Designing a nanobody against a Cupriavidus CBS domain-containing protein

A glutamate on a helix is the landmark of this site, its charge sitting beside a phenylalanine and a largely hydrophobic stretch of strands. The target is a CBS domain-containing protein from Cupriavidus, possibly one domain of it, and the binder is a nanobody.

Target: MGRLTTNTDEARHVLKITQGMPLFGIVLIRMKDGTVLDGVIRRSDIRHRAASETDQAPAGYSASFTVETRARELVTIDVLDVHAVANAWSEFKGEYARLGMVSIADLPPPSANGWSTARWK

Starting binder: QVQLVESGGGLVQPGGSLRLSCVASGFTFGDDFMNWFRQAPGKEREFVAGVTSGGGTTYYADSVKGRFTVSRDDAKNTVYLQMNSLKPEDTGVYYCKRKDFDTNDQLWGQGTQVTVSS

Predicted starting complex, target first:
């Protein structure tokens, strides 16, 4: 589960990453520490905590997602540790399908920029 | 004005080598994933190799591992594909592609023909 955001810049970052995130698919992830990962999205979890005047606490978000790597390892990532996420379907679909980790019938929704504006409703 | 231009393709015998280059113009490489794809006649484009910014992480299709090496020289805005031990099944048009990590925008080059034939 991701850490709760502590300021508006962190909240904007979490929203940017999570709003650009496909519900499923293959992603390439650049972490803030410079590490690069690729994997199939298996789970995502975003939670919102409303502002509380009683507790004098600002609104915040907690977001994480889990990818399955080509080594078949599940890696859970806190969105606050992510620099950027790229849709890597066109690059890796052949390899992941050959490994049995995705189906070509599960193509991402069409988009000129590689992300879908019609999220899986 | 913004483009990728591949060069270095040609006709080579099986077992030979070629080095492809891909030069960016109208922009500078940044935080991007630079890729090589190839397309044989009657087939779809397939991923061959890719390299992240600064040359940090490389990826290869299983069919080319150990034979091909991708690299980049960000000072020259150029990506290279060294192809050794070439086989007839490596024949095709080789395309350079850029994916911007931040925007996911993609840019394709025009392609360069590689023919491996005796």

All structures and binding outcomes here come from computation, and none is measured. Numbering runs sequentially along each chain, with no antibody scheme. Mutations are always in the binder, and each step is compared with the baseline, the best design so far.

At the start, binder K97 and K99 form salt bridges with that glutamate, target E91, while binder F33, F37 and F47 lie against it. Binder Y59 and F101 rest on target L28, and binder D31 pairs with target R30.

1. With N104H and Q106R in CDR3, predicted affinity falls sharply. Binder N104 hydrogen-bonds to the backbone of target V85 and N87, while Q106 only grazes target S90 and E91. The variant has no reliable pose. A histidine ring may fit that backbone poorly, but either mutation could be responsible.

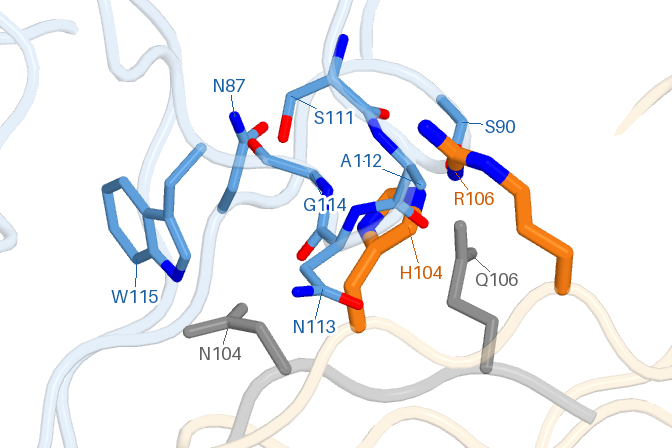
N104H and Q106R laid onto the earlier pose near target N87, S90 and W115, with old side chains gray, new ones orange and target residues blue. In every panel, a dashed line is a polar contact in that particular model; the description keeps to bonds found in a majority of the models.

2. With F33L in CDR1 and D105E in CDR3, the binder is predicted to hold the target far less firmly. Binder F33 spans target L28, E91 and F92, whereas D105 has no lasting contact. The variant cannot be placed with confidence, and losing the broad aromatic face is the likelier cause.

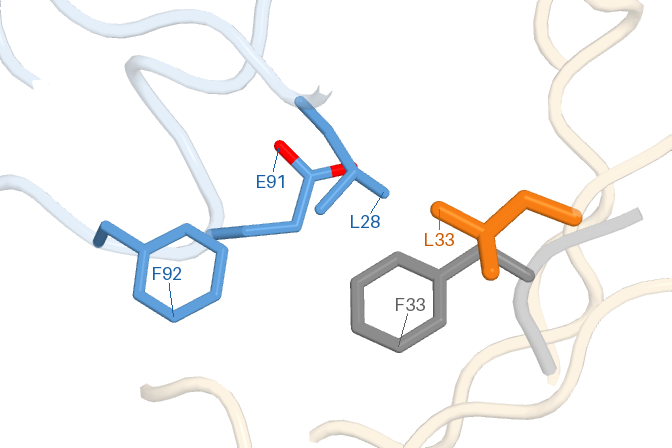
F33L beside target L28, E91 and F92.

3. After T57V in CDR2 and K99R in CDR3, the binder shows a large predicted loss in affinity. Binder T57 only brushes target V36, while K99 reaches target E91 and the N87 backbone. Arginine keeps the charge but has a bulkier tip, which may not fit; with no dependable pose, this remains a guess.

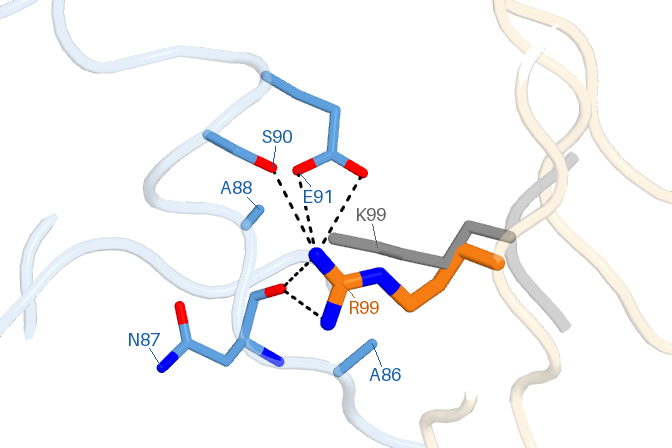
K99R near target A86, N87 and E91.

4. On the matter of T57A and Y59F in CDR2, predicted binding improves. Binder A57 settles against target V36, which threonine hardly reached, and F59 keeps the tyrosine's contacts with target L28 and F92. Each mutation removes a hydroxyl, which plausibly suits this greasy patch. Both enter the baseline.

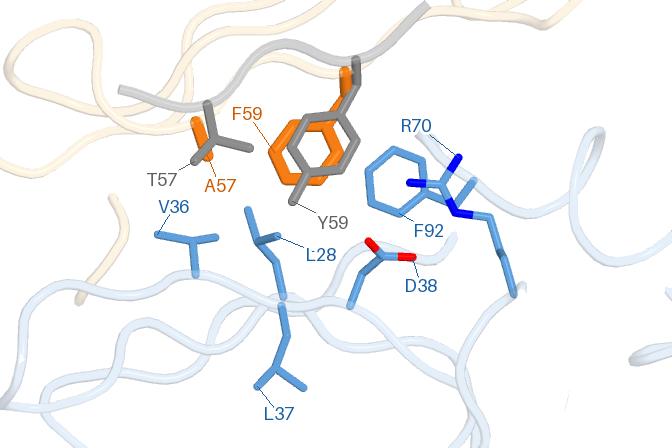
Y59F and T57A by target L28, V36 and F92.

5. All told, the F59Y and K99L variant is predicted to bind about as well as the baseline, which stays. Binder Y59 still meets target L28 and F92. Leucine keeps contact with target A86 but gives up the E91 salt bridge and the N87 hydrogen bond. Binder N35 now hydrogen-bonds to target E91, perhaps compensating.

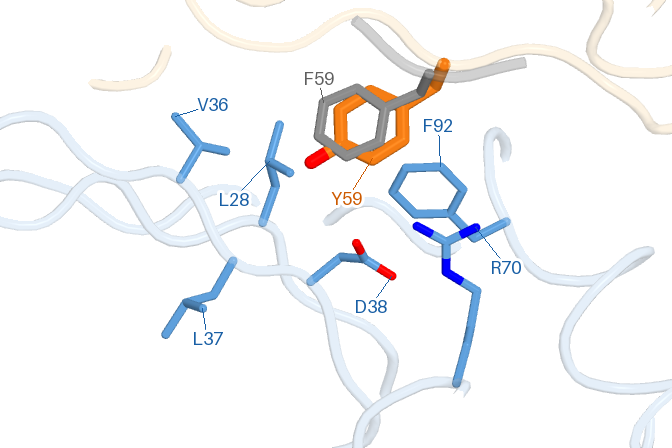
F59Y among target L28, V36 and F92.

6. When it comes to D31E in CDR1 and F101I in CDR3, predicted binding gets much worse. Binder E31 preserves the links to target R30 and H83. I101 keeps target A84 and A86 but loses L28, R30 and V85, suggesting that a short, branched side chain cannot reach across these strands.

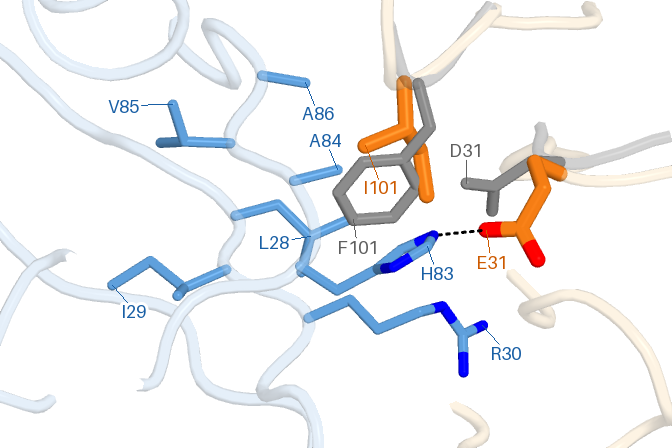
F101I and D31E near target L28, R30, H83 and A86.

7. With F33I and N104L, predicted affinity drops steeply, and no trustworthy pose emerges. The binder loses its ring against target L28, E91 and F92, along with the amide that bonds to the target N87 backbone. Either loss could matter, since both positions also changed in earlier steps that fared badly.

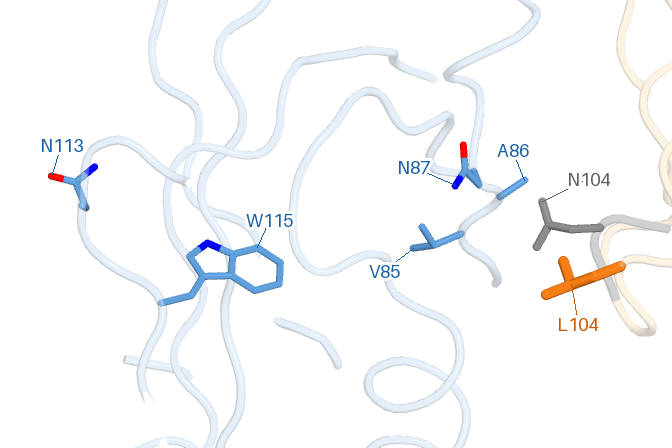
N104L near target A86, N87 and W115.

8. With F101K and N104M, the modelled hold on the target is far weaker, and the binder's placement is uncertain. Lysine would bring a positive charge to a hydrophobic patch beside target R30. Methionine cannot replace the asparagine's hydrogen bond to the target N87 backbone. The two effects cannot be separated.

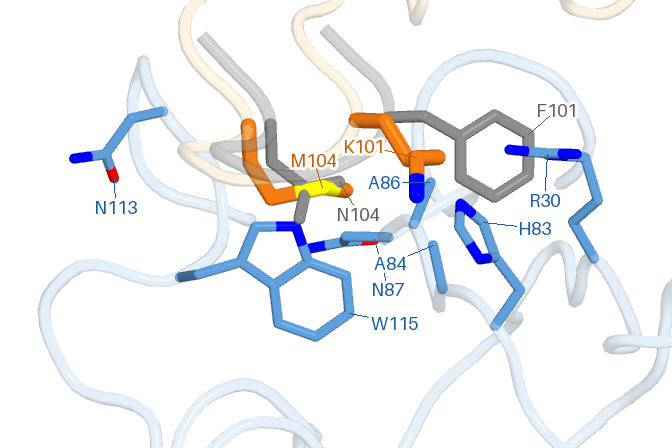
F101K and N104M laid onto the earlier pose near target R30, A84, A86 and N87.

9. After K99L and F101M, the binder shows a predicted gain in affinity. Binder L99 again rests on target A86 as N35 takes up target E91. M101 touches target L28, A84 and A86, though no longer R30 or V85. K99L was part of a neutral pair in step 5, so flexible methionine may be what helps, but F59Y clouds that comparison. Both mutations are carried forward.

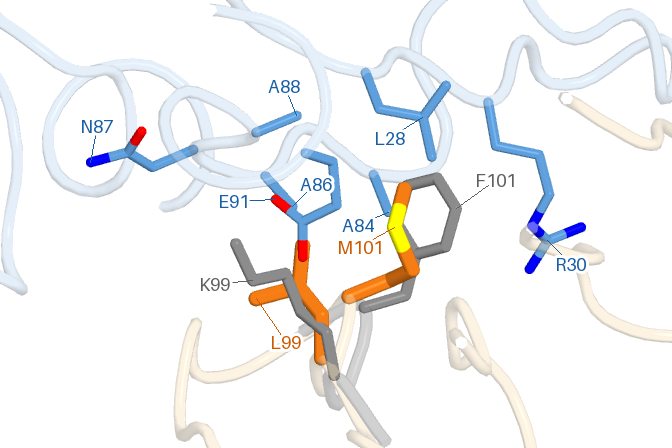
F101M and K99L by target L28, A84, A86 and E91.

10. As for F59Y and M101Y, predicted binding suffers badly. Binder Y59 loses target V36, and N104 slips off target A86. Y101 keeps the methionine's contacts and adds target V85, so the contacts explain little. Placing a hydroxyl on this hydrophobic surface may be costly.

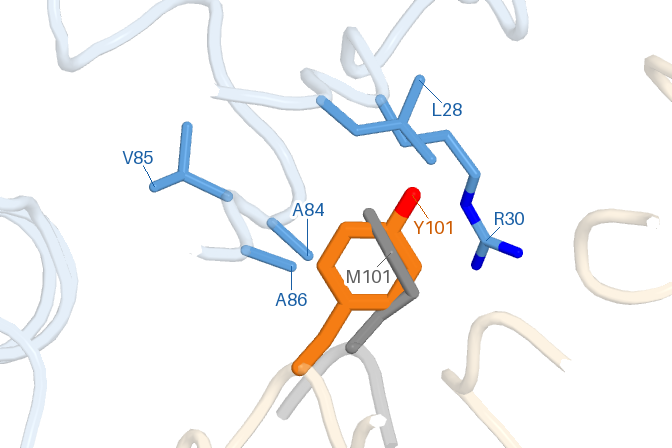
M101Y over target L28, A84, V85 and A86.

11. Overall, the variant with T52V and S53F in CDR2 is predicted to bind more strongly. Binder V52 sits against target R30 and V36, where threonine made only glancing contact with target L28 and V36. F53, like serine, scarcely reaches target R30. Elsewhere, binder D102 pairs with target K16, and binder K65 no longer lies near the like-charged target R70. Trading a hydroxyl for a methyl at 52 plausibly helps, though the two mutations share the credit. Both join the baseline.

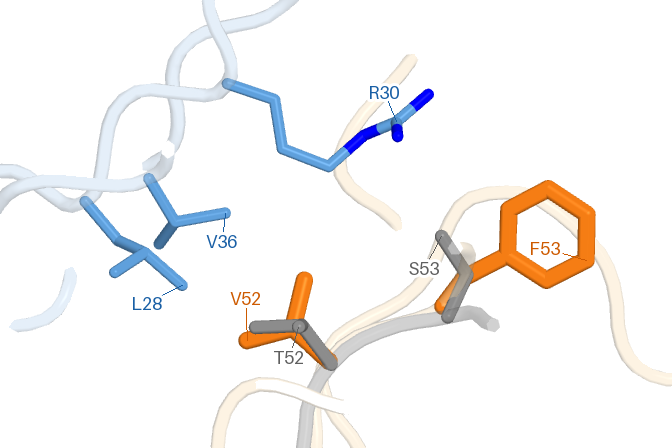
T52V and S53F near target L28, R30 and V36.

12. When it comes to V52Y and K97S, predicted binding gets far worse. Binder Y52 keeps target R30 and V36, but S97 in CDR3 loses the salt bridge to target E91. A new hydrogen bond from binder Q106 to that glutamate does not rescue the variant. The missing positive charge is the likely cause, though tyrosine's bulk may contribute.

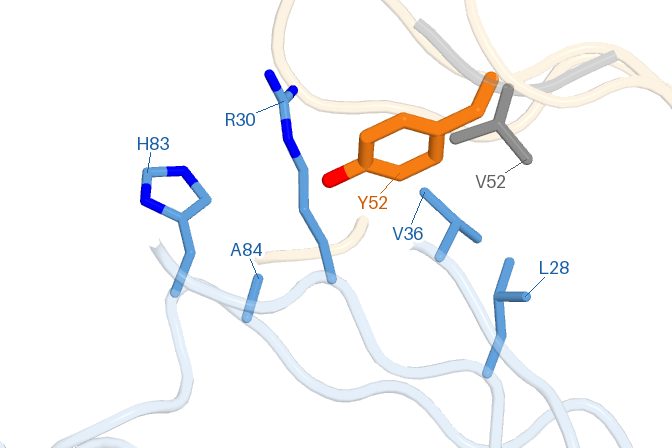
V52Y beside target L28, R30 and V36.

13. With D31N and M101F, predicted affinity falls. Binder N31 reduces the salt bridge with target R30 to a hydrogen bond and loses target H83. F101 touches the same residues as methionine. The lost charge or the stiffer ring could account for the decline.

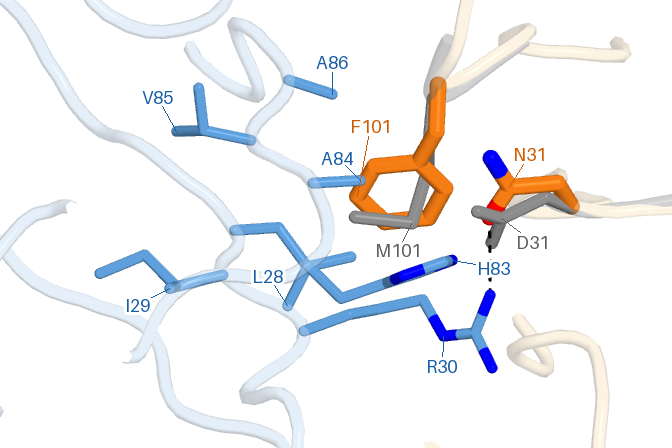
M101F and D31N near target L28, R30, H83 and A86.

14. With F59S and M101Y, the binder is expected to hold the target much less firmly, and no credible pose is found. Serine is too small to cover target L28, V36 and F92 as binder F59 does. Tyrosine at 101 also accompanied the large loss in step 10, so both are suspect.

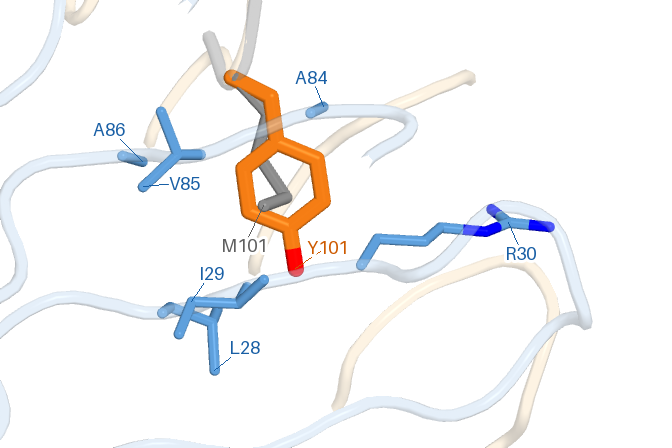
M101Y among target L28, R30, A84 and A86.

15. After F59Y and M101L, predicted affinity is about level with the baseline, which is retained. Binder Y59 leaves target L28 and V36, keeps F92, touches R70 and hydrogen-bonds to D38. L101 keeps only target L28, and the binder F53 backbone bonds to target R30. New polar contacts may offset the lost packing. F59Y is tolerated here, which points toward M101Y as the problem in step 10.

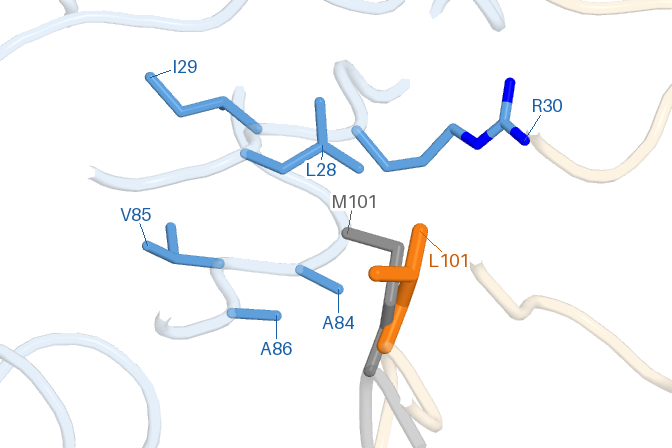
M101L by target L28, R30, A84 and A86.

16. On the matter of D31N and D102P, predicted binding suffers. Binder N31 loses the salt bridge to target R30 and only skims H83, while P102 in CDR3 gives up the salt bridge to target K16. Removing both acids probably weakens the match to these basic residues, and proline may also constrain the loop.

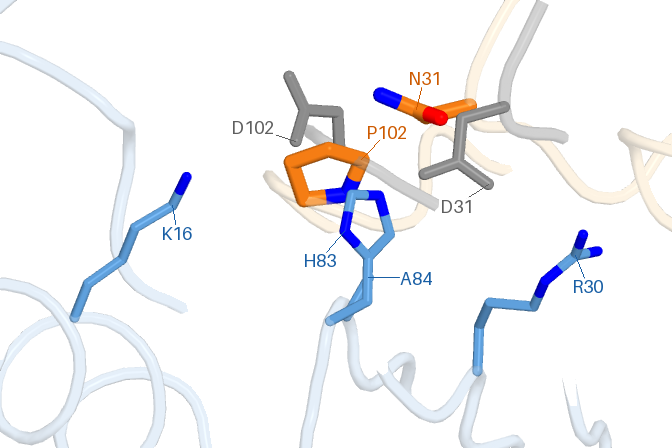
D31N and D102P near target K16, R30 and H83.

17. All told, the A57V and L99Y variant binds more weakly in the model. Binder V57 still meets target V36, and Y99 adds a hydrogen bond to the target N87 backbone. However, binder N104 loses its own bond there and its contact with target A86, while binder F59 loses target V36. The larger side chains seem to displace their neighbours.

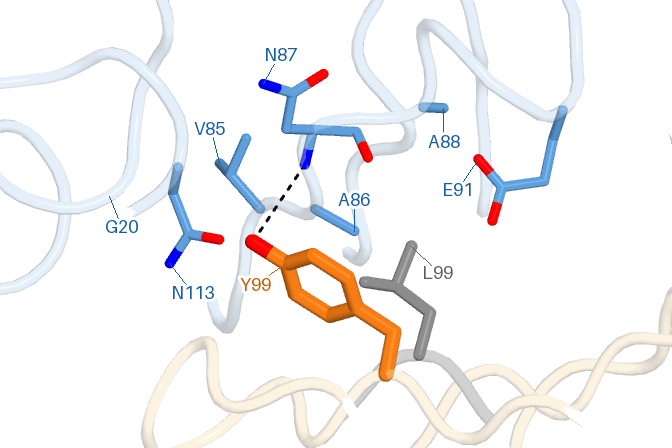
L99Y near target A86, N87 and E91.

18. When it comes to D31S and L99T, predicted binding stays about where it was, and the baseline stands. Binder S31 loses the salt bridge to target R30, and T99 only grazes target A86 and E91. Possibly in compensation, binder F47 gains target F92, binder V52 gains target L28, and the binder F53 backbone bonds to target R30. That salt bridge therefore appears dispensable in this setting.

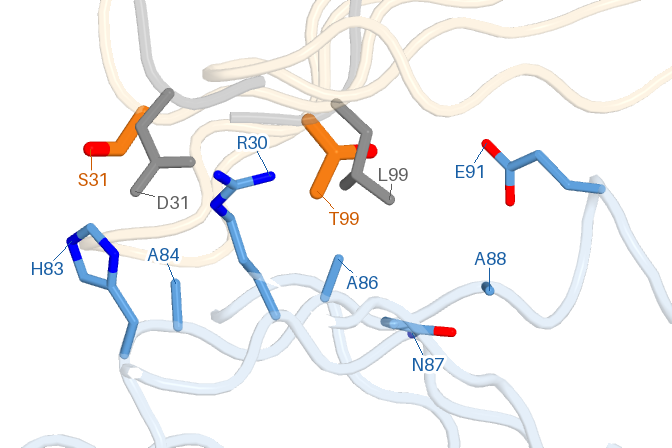
L99T and D31S near target R30, H83, A86 and E91.

The best design is the baseline from step 11, carrying T52V, S53F, T57A, Y59F, K99L and F101M. It is predicted to bind far better than the start, with a confidently modelled interface.

Final binder: QVQLVESGGGLVQPGGSLRLSCVASGFTFGDDFMNWFRQAPGKEREFVAGVVFGGGATFYADSVKGRFTVSRDDAKNTVYLQMNSLKPEDTGVYYCKRLDMDTNDQLWGQGTQVTVSS

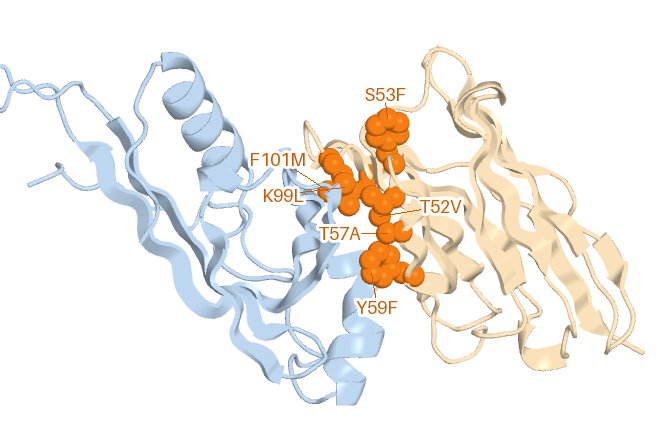
The whole final complex, with the target pale blue, the binder pale orange and the side chains that differ from the start as orange spheres.

What, then, does this target want? Because mutations came in pairs, each preference is an inference. Around target E91, the predictions favor a positive charge at binder 97, a hydrogen bond from binder N35, and the rings of binder F33, F37 and F47. A second lysine at 99 is unnecessary: leucine serves and threonine is tolerated, while variants with the bulkier arginine or tyrosine fare worse.

Across target L28, V36, F92 and A84 to A86, the predictions favor hydrophobic side chains of suitable size: valine at binder 52, alanine at 57, an aromatic ring at 59 and methionine at 101. Binder F53 comes with a gain but has no clear role.

At the edges, they favor keeping binder N104 against the target backbone, with binder D31 and D102 facing target R30 and K16, although serine can stand in at 31. They argue against aliphatic replacements for binder F33, removing the charge at 97, replacing N104, and putting isoleucine, lysine or tyrosine at 101.